Nanobody mutations at the surface of CheR

The starting design was a 126-residue nanobody set against the chemotaxis protein methyltransferase CheR from Burkholderiales, possibly a single domain of it. Its CDR2 lay on a target helix, and its CDR3 ran along a neighbouring strand. All structures and outcomes here came from a predictive model, and nothing was measured.

Target: MSKPKRILVADDNRDAADSLAVVLEICGHETCVAYDGQQAVELAEEFGPDIVILDINMPVMDGYEAARSLRHLAGERLVLVAVTGVPMSETREKAADSGFDVHFTKPVELRDLEDAMRVK

Starting nanobody: QVQLVESGGGLVQAGGSLRLSCAASGRTFDIRFMGWFRQAQGKEREFVATILVTIGITYYTNSVKGRFTISRDDATNTVYLQMNSLKPEDTAIYYCAASNSLFIQGYLNPDRYKYWGQGTQVTVSS

Folding the sequences together gives this model.
Amino acid sequence: MSKPKRILVADDNRDAADSLAVVLEICGHETCVAYDGQQAVELAEEFGPDIVILDINMPVMDGYEAARSLRHLAGERLVLVAVTGVPMSETREKAADSGFDVHFTKPVELRDLEDAMRVK
Amino acid sequence: QVQLVESGGGLVQAGGSLRLSCAASGRTFDIRFMGWFRQAQGKEREFVATILVTIGITYYTNSVKGRFTISRDDATNTVYLQMNSLKPEDTAIYYCAASNSLFIQGYLNPDRYKYWGQGTQVTVSS
């Protein structure tokens, strides 16, 4: 692990969000969690993340809406990572149009996330 | 609203054991951490132990690792602190605390804990 990052993990599955955030915390990162897209956008203003990992399917505000808001708020410095349970072929273009930098299908491995953090 | 009720404090000889309980009632759905802080006379309140209730990960201050164990009964929303090999320096008022903080590292910070019990005295005599 090179440089500690500030990472927001957004997933409506609370166990999944907490588990990933704890693993990233063990890796030396500062982390917080959100359980829906609107919460993710609100927390991003307070937390100031370097990286946001978003599940696409979330209540209140889906991951595409959340990504557009986060890109607008934070610009190009933010790394937006999409994680979804649906095949990449169904979501890749919409994810790119929404401002995601990287897209994974679940389950995602920690090594792949670490590589994604280095995109910018 | 969440209410926390502690029990189990008392007087014990050094080397002895006590078990503290904290029962949570009310609107407990949003609770993320439940744990314990303590305050010795003339000192600031300090973190002792907490549990992240969703996945059961536990955190301890260094001075109690290996001696204290935190556990939770999900069915009763009750947290326990098993305190073994007690030392006179463990003497303090022990407070149960609960947090809805979304920041993982917030578990150490008493300002992130929204709900507090009344406290229970633990006295360890030499």
């Amino acid at each position: 692990m090179s440089k500690p990052k500030r990472i927001l993990v957004a997933d409506d599955n609370r166990d999944a969000a907490d588990s990933l955030a704890v693993v990233l915390e063990i890796c030396g990162h500062e982390t917080c969690v959100a359980y829906d897209g609107q919460q993710a956008v609100e927390l991003a203003e307070e937390f100031g993340p370097d990286i946001v990992i978003l599940d696409i399917n979330m209540p209140v505000m889906d991951g595409y809406e959340a990504a557009r808001s986060l890109r607008h708020l934070a610009g190009e410095r933010l790394v937006l990572v999409a994680v979804t349970g649906v095949p990449m072929s169904e979501t890749r273009e919409k994810a790119a149009d929404s401002g995601f930098d990287v897209h994974f299908t679940k389950p995602v491995e920690l090594r792949d996330l670490e590589d994604a953090m280095r995109v910018k | 609203q969440v209410q926390l009720v502690e029990s189990g404090g008392g007087l014990v000889q050094a080397g002895g054991s006590l078990r503290l309980s904290c029962a949570a009632s009310g609107r407990t759905f949003d609770i993320r951490f439940m744990g314990w802080f303590r305050q010795a006379q003339g000192k600031e309140r300090e973190f002792v132990a907490t549990i992240l209730v969703t996945i059961g990960i536990t955190y301890y201050t260094n001075s109690v690792k290996g001696r204290f164990t935190i556990s939770r009964d999900d069915a009763t929303n009750t947290v326990y602190l098993q305190m073994n090999s007690l030392k006179p320096e463990d003497t303090a008022i022990y407070y149960c605390a609960a947090s809805n903080s979304l920041f993982i590292q917030g578990y150490l910070n008493p300002d992130r804990y929204k709900y507090w019990g009344q406290g229970t005295q633990v006295t360890v005599s030499s």

Numbering is sequential along each chain and follows no antibody scheme. In CDR1, binder R32 formed a salt bridge with target D18 and a hydrogen bond to target Y35. Binder L52, T54, I55 and I57 in CDR2 covered target D15, D18, S19 and V22. In CDR3, binder L102 and I104 made backbone hydrogen bonds with target V33 and T31, while binder F103 and Q105 rested on the surrounding surface.

Mutation F103I replaced a binder ring that lay against target C32, E46 and F47. The mutant was predicted to bind much more weakly than the starting design. It had no reliable placement on the target, perhaps because a short, branched side chain could not cover the same patch as a flat ring.

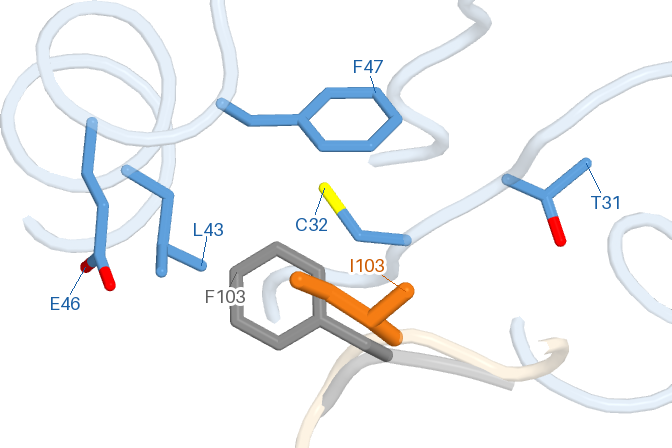
F103I near target C32, E46 and F47, with the old side chain gray, the new one orange and target residues blue. Throughout, dashed lines are the polar contacts of just the one model drawn; a bond that most other predictions lack is treated as absent in the text.

L102W/F103Y changed that ring together with binder L102, which touched target V33, Y35, Q39 and L43. The pair was expected to reduce affinity sharply, and the starting design remained the current lead. No dependable binding geometry emerged. Added bulk may have crowded the strand, but neither mutation could be blamed individually.

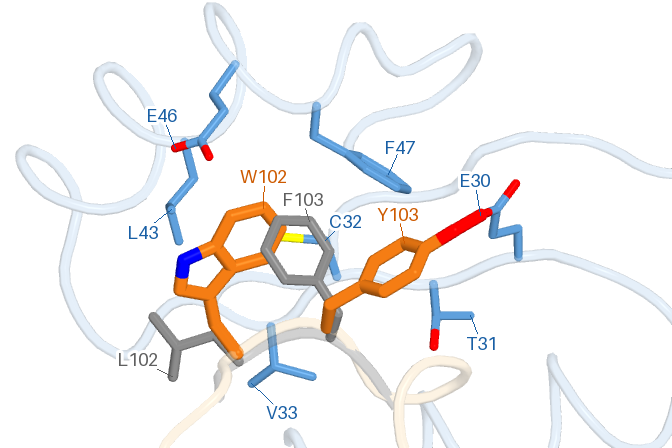
L102W/F103Y beside target C32, V33, L43 and F47.

T54S removed a methyl group from the CDR2 residue that hydrogen-bonded to target D18. This mutant was predicted to bind more tightly and became the current lead. Serine kept the same hydrogen bond, so the contacts did not explain the gain. The smaller side chain may have positioned its hydroxyl more easily.

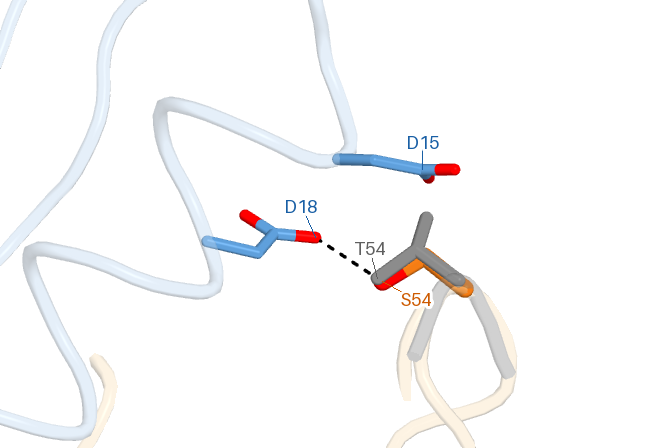
T54S with target D15 and D18.

I55M altered the CDR2 side chain resting on target D15, D18 and S19. Predicted affinity fell far below that of the T54S lead. The complex could not be modelled with confidence, which suggested that flexible methionine was a poor substitute for compact isoleucine against this helix.

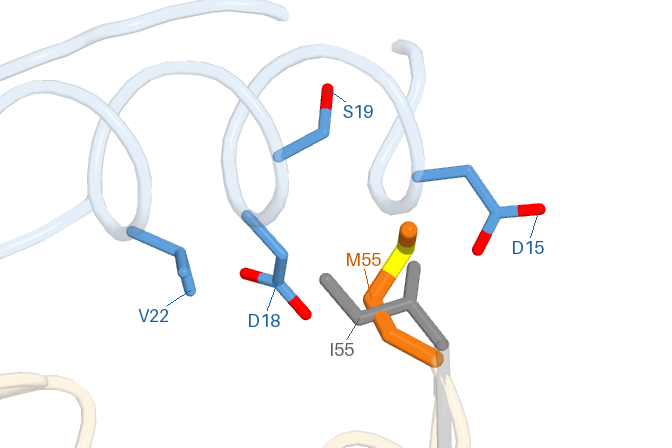
I55M alongside target D15, D18, S19 and V22.

L52I moved the branch point of a CDR2 side chain that only grazed target D18 and V22 in the current lead. Much weaker binding was predicted, and leucine stayed. The mutant found no convincing position on the target. Such light contacts did not account for the loss, though branching next to the backbone might have disturbed the loop.

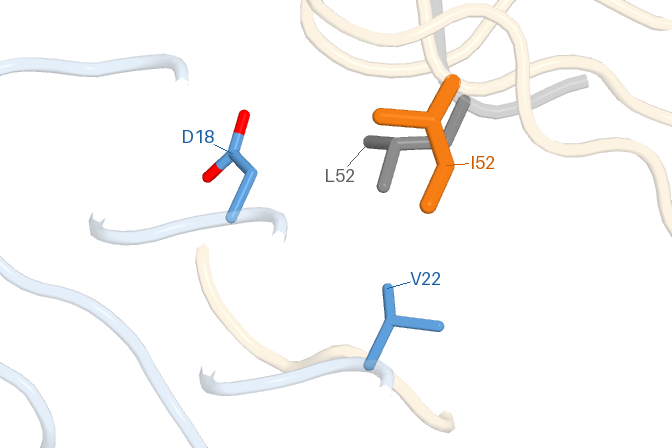
L52I near target D18 and V22.

Q105R changed a CDR3 glutamine that lay against target E25 and E30 and hydrogen-bonded to the target backbone at H29 and T31. It was expected to enhance affinity, making T54S/Q105R the current lead. Arginine kept the packing and the H29 bond, lost the T31 bond and added a salt bridge to E25. Its positive charge probably suited this acidic patch.

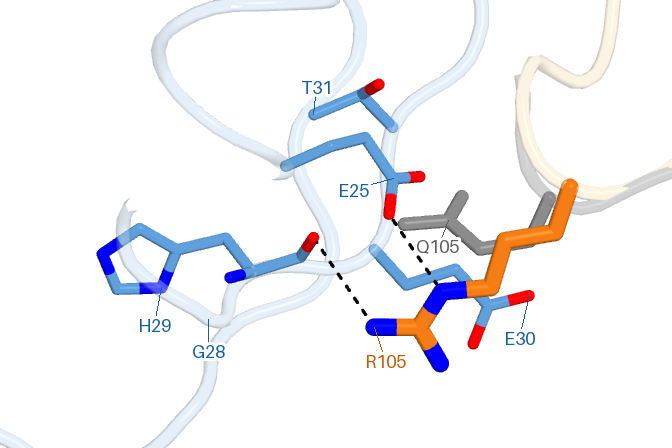
Q105R among target E25, H29, E30 and T31.

F103N put a small amide in place of the binder ring, which now contacted target C32, L43, E46 and F47. The mutant was predicted to bind far more weakly. Asparagine hydrogen-bonded to target E30 instead. Elsewhere, the backbone of binder F29 bonded to target R14, and binder R32 came close to that same positively charged residue. The new polar contacts apparently could not replace the aromatic packing.

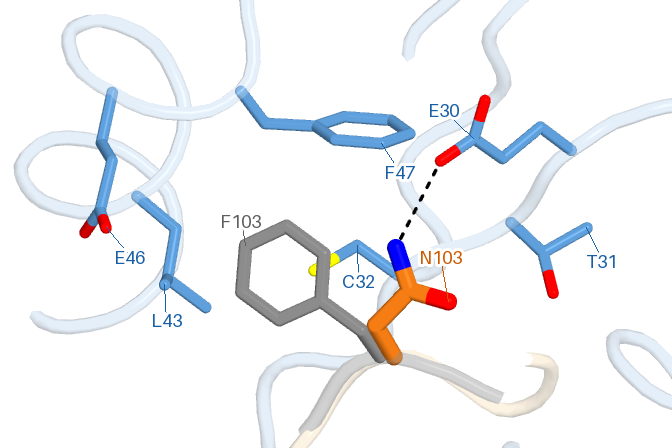
F103N with target E30, C32, L43, E46 and F47.

L102P replaced the binder leucine that paired with the backbone of target V33 and touched V33, Y35, Q39 and L43. Predicted affinity was about the same, and the mutation was not retained. Proline kept the backbone bond but packed only against L43, while binder R105 gained a bond to the backbone of target G28. The backbone pairing may have mattered more here than the full spread of leucine's contacts.

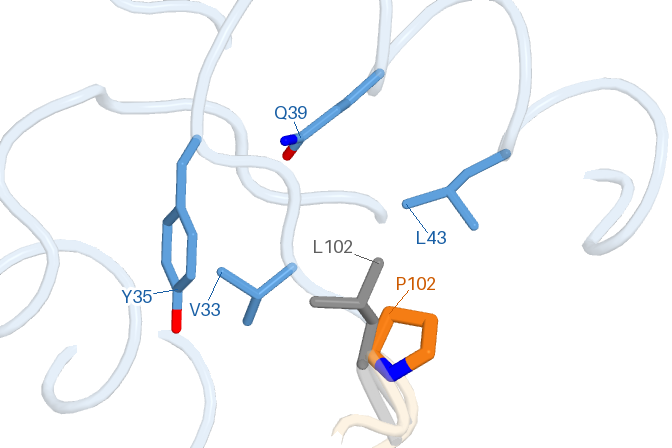
L102P beside target V33, Y35, Q39 and L43.

R32N/L102F changed the same leucine along with the CDR1 arginine that engaged target D18 and Y35. Together they were expected to reduce affinity. Phenylalanine preserved leucine's contacts and binder I104 gained contact with target V33, but asparagine merely brushed target R14. Loss of the arginine's salt bridge and hydrogen bond seemed the likelier cause, although this pair alone could not establish it.

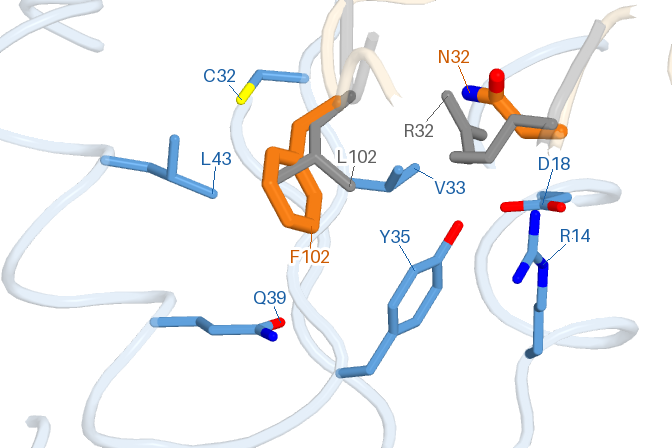
R32N/L102F with target R14, D18, V33, Y35 and L43.

I55F introduced a ring where binder isoleucine met target D15, D18 and S19. A large drop in predicted affinity followed, with no trustworthy model of the complex. Taken with the methionine result, this suggested a site suited to isoleucine's size and shape, where hydrophobicity alone was insufficient.

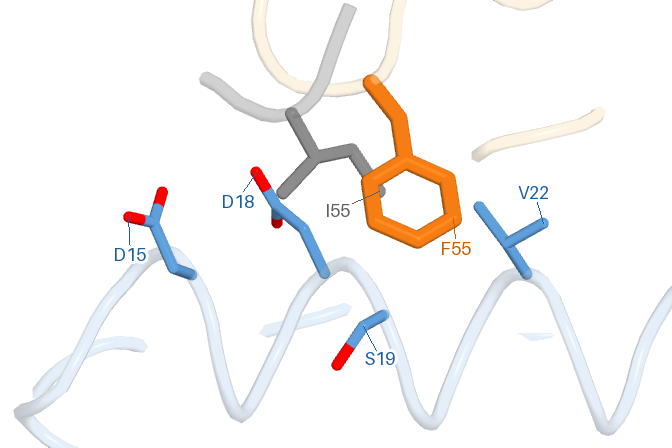
I55F alongside target D15, D18, S19 and V22.

L102F was then made alone, at the binder position touching target V33, Y35, Q39 and L43. The mutant was predicted to bind about as tightly as the current lead, which stayed T54S/Q105R. The ring reproduced both the packing and the backbone bond. Its neutral effect pointed to R32N as the source of the earlier pair's loss.

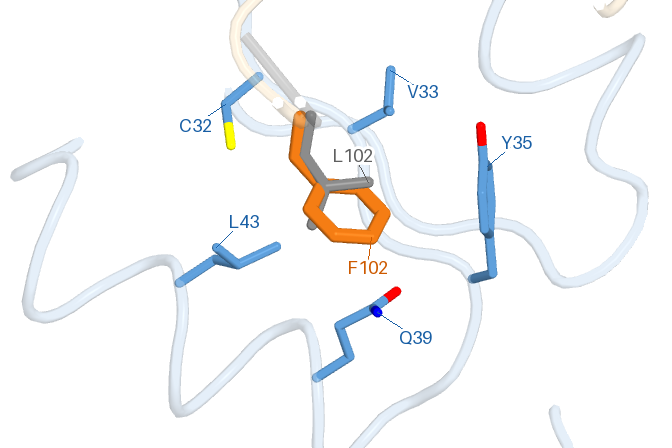
L102F near target V33, Y35, Q39 and L43.

R32K/R112I replaced two binder arginines, the first bonded to target D18 and Y35 and the second, in CDR3, just reaching target E46. The pair was expected to reduce affinity greatly. Lysine kept the salt bridge and hydrogen bond, whereas isoleucine made no lasting contact. Binder L102 also lost its packing against target V33, and binder F103 against target E46. Removing R112 may have unsettled CDR3, but a cost from lysine could not be excluded.

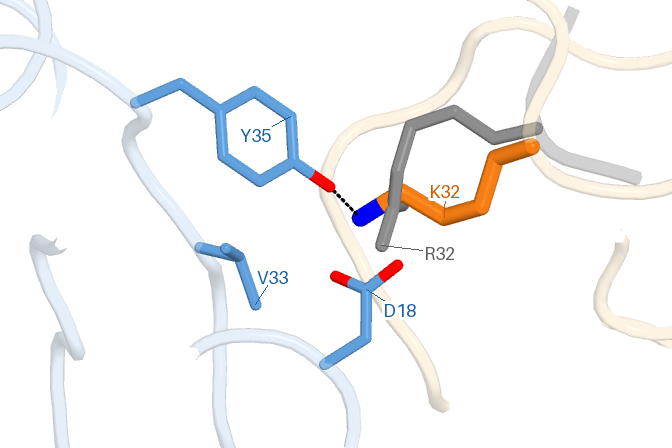
R32K with target D18, V33 and Y35.

L102R/I104L changed both strand-pairing residues of the binder. L102 touched target V33, Y35, Q39 and L43, while I104 lay against target A21 and E25 and bonded to the T31 backbone. Tighter binding was predicted, and both mutations joined T54S/Q105R in the current lead. The backbone bonds survived. Arginine kept leucine's contacts except Q39, and the new leucine exchanged A21 for V22. A better fit on the helix or added positive charge near an acidic surface could have helped, but the two effects were not separated.

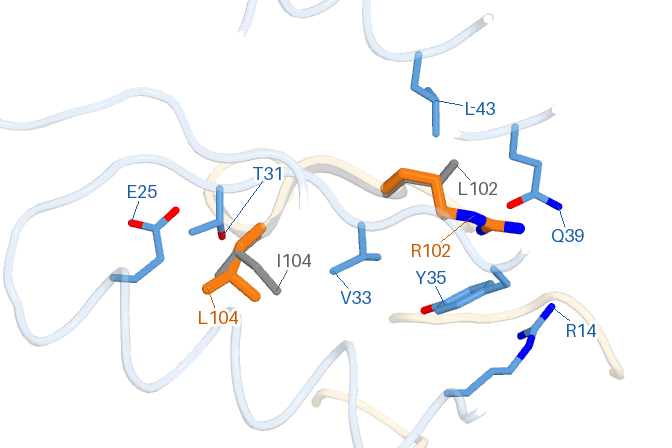
L102R/I104L among target E25, T31, V33, Y35 and L43.

I31T altered a CDR1 residue with no persistent target contact. It left predicted affinity essentially unchanged and was not carried forward. Threonine also stayed clear of the target, consistent with a position outside the interface.

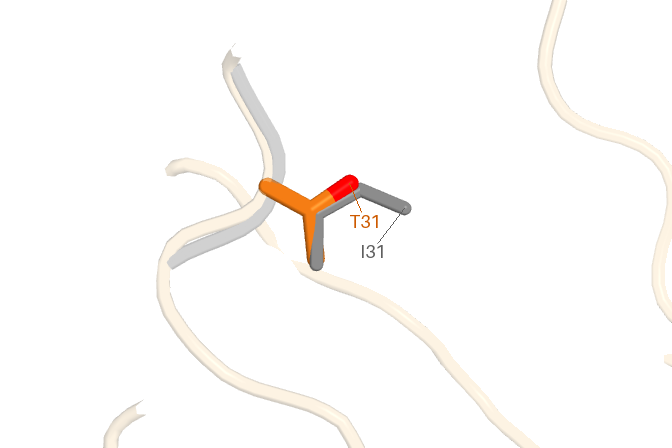
I31T, with no target residue close enough to draw.

R102I replaced the binder arginine that lay along target V33, Y35 and L43 and bonded to the V33 backbone. This mutant was predicted to bind much more weakly. Isoleucine kept that bond but packed against target C32 and L43. Binder L104 lost its backbone bond to target T31, and target E46 lost both its contact with binder F103 and a salt bridge with binder R112. Branching close to the backbone may have shifted the loop.

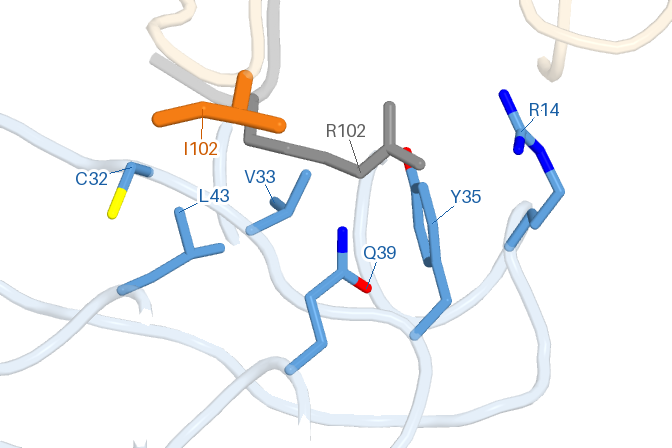
R102I beside target C32, V33, Y35 and L43.

R102W put a large aromatic group in place of the same arginine on target V33, Y35 and L43. It was expected to reduce affinity substantially. Tryptophan held the backbone bond and touched target Y35, Q39 and L43, but no longer packed against V33. Proline had lost that packing without penalty, so the contacts explained little. Bulk or lost charge may have contributed.

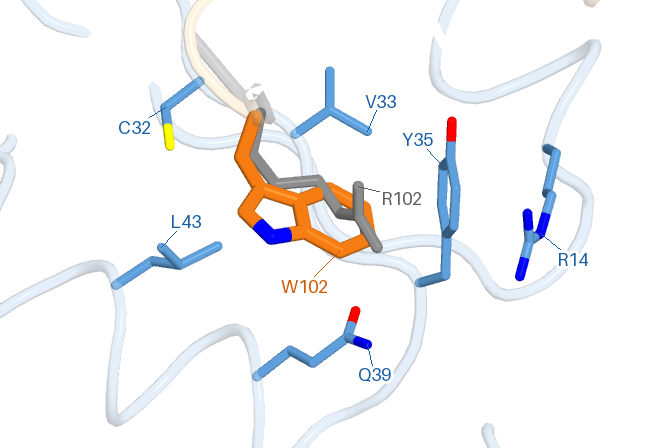
R102W near target V33, Y35, Q39 and L43.

R102I/L104I replaced that arginine again and reverted binder L104, which touched target V22 and E25 and paired with T31. Predicted binding was far weaker than for the current lead. Binder I102 again met target C32 and L43, while binder I104 kept the packing but lacked the T31 bond. Binder F103 and R112 lost target E46, although binder R105 gained a bond to the target G28 backbone. The resemblance to R102I alone suggested that the reversion could not repair the same disturbance.

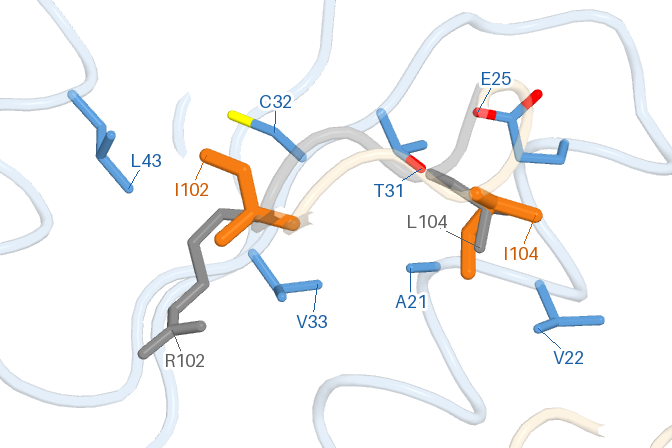
R102I/L104I with target V22, E25, T31, C32, V33 and L43.

I57V shortened a CDR2 residue that had touched target V22 at the start but had no stable contact in the current lead. No appreciable change in affinity was predicted, and isoleucine was kept. Valine did not engage the target either, which probably explained the indifference.

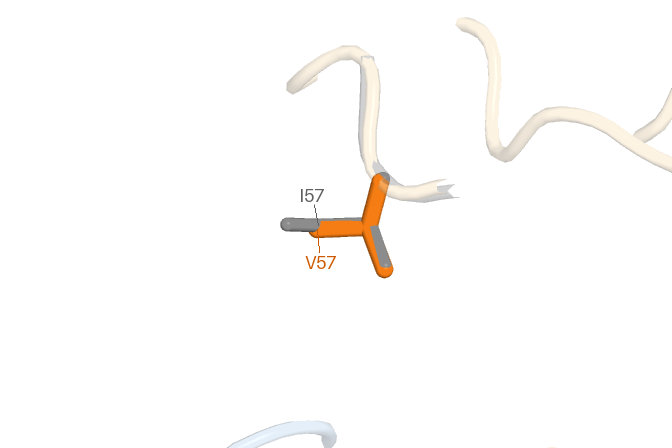
I57V, with no target residue near enough to show.

The best design overall was T54S/L102R/I104L/Q105R. It had a confidently modelled interface and was predicted to bind far more tightly than the starting nanobody.

Final nanobody: QVQLVESGGGLVQAGGSLRLSCAASGRTFDIRFMGWFRQAQGKEREFVATILVSIGITYYTNSVKGRFTISRDDATNTVYLQMNSLKPEDTAIYYCAASNSRFLRGYLNPDRYKYWGQGTQVTVSS

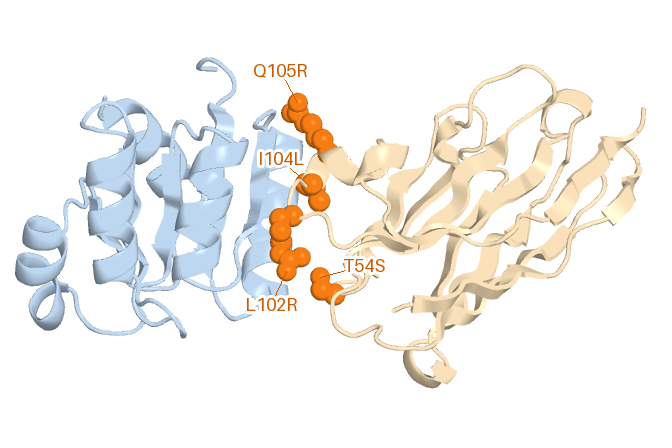
The whole final complex, with the target pale blue, the binder pale orange and the side chains changed from the start as orange spheres.

The predictions favored a CDR3 paired with the target strand, through backbone bonds from binder positions 102 and 104 to target V33 and T31, with phenylalanine at 103 against target C32, E46 and F47. Arginine at 102 with leucine at 104 was the best combination tried, and leucine, phenylalanine and proline had been comparable at 102 in an earlier lead. Positive side chains suited the acidic surface: binder R32 met target D18, binder R105 met target E25 and E30, and binder R112 met target E46. Against the target helix, the preferred CDR2 had leucine at 52, a small hydroxyl side chain at 54 and isoleucine at 55.

On the binder, the predictions disfavored isoleucine or asparagine at 103, isoleucine at 52 or 102, tryptophan at 102, and longer or bulkier residues at 55. Both pairs that replaced R32 also fared worse, while the modest changes at 31 and 57 made little difference.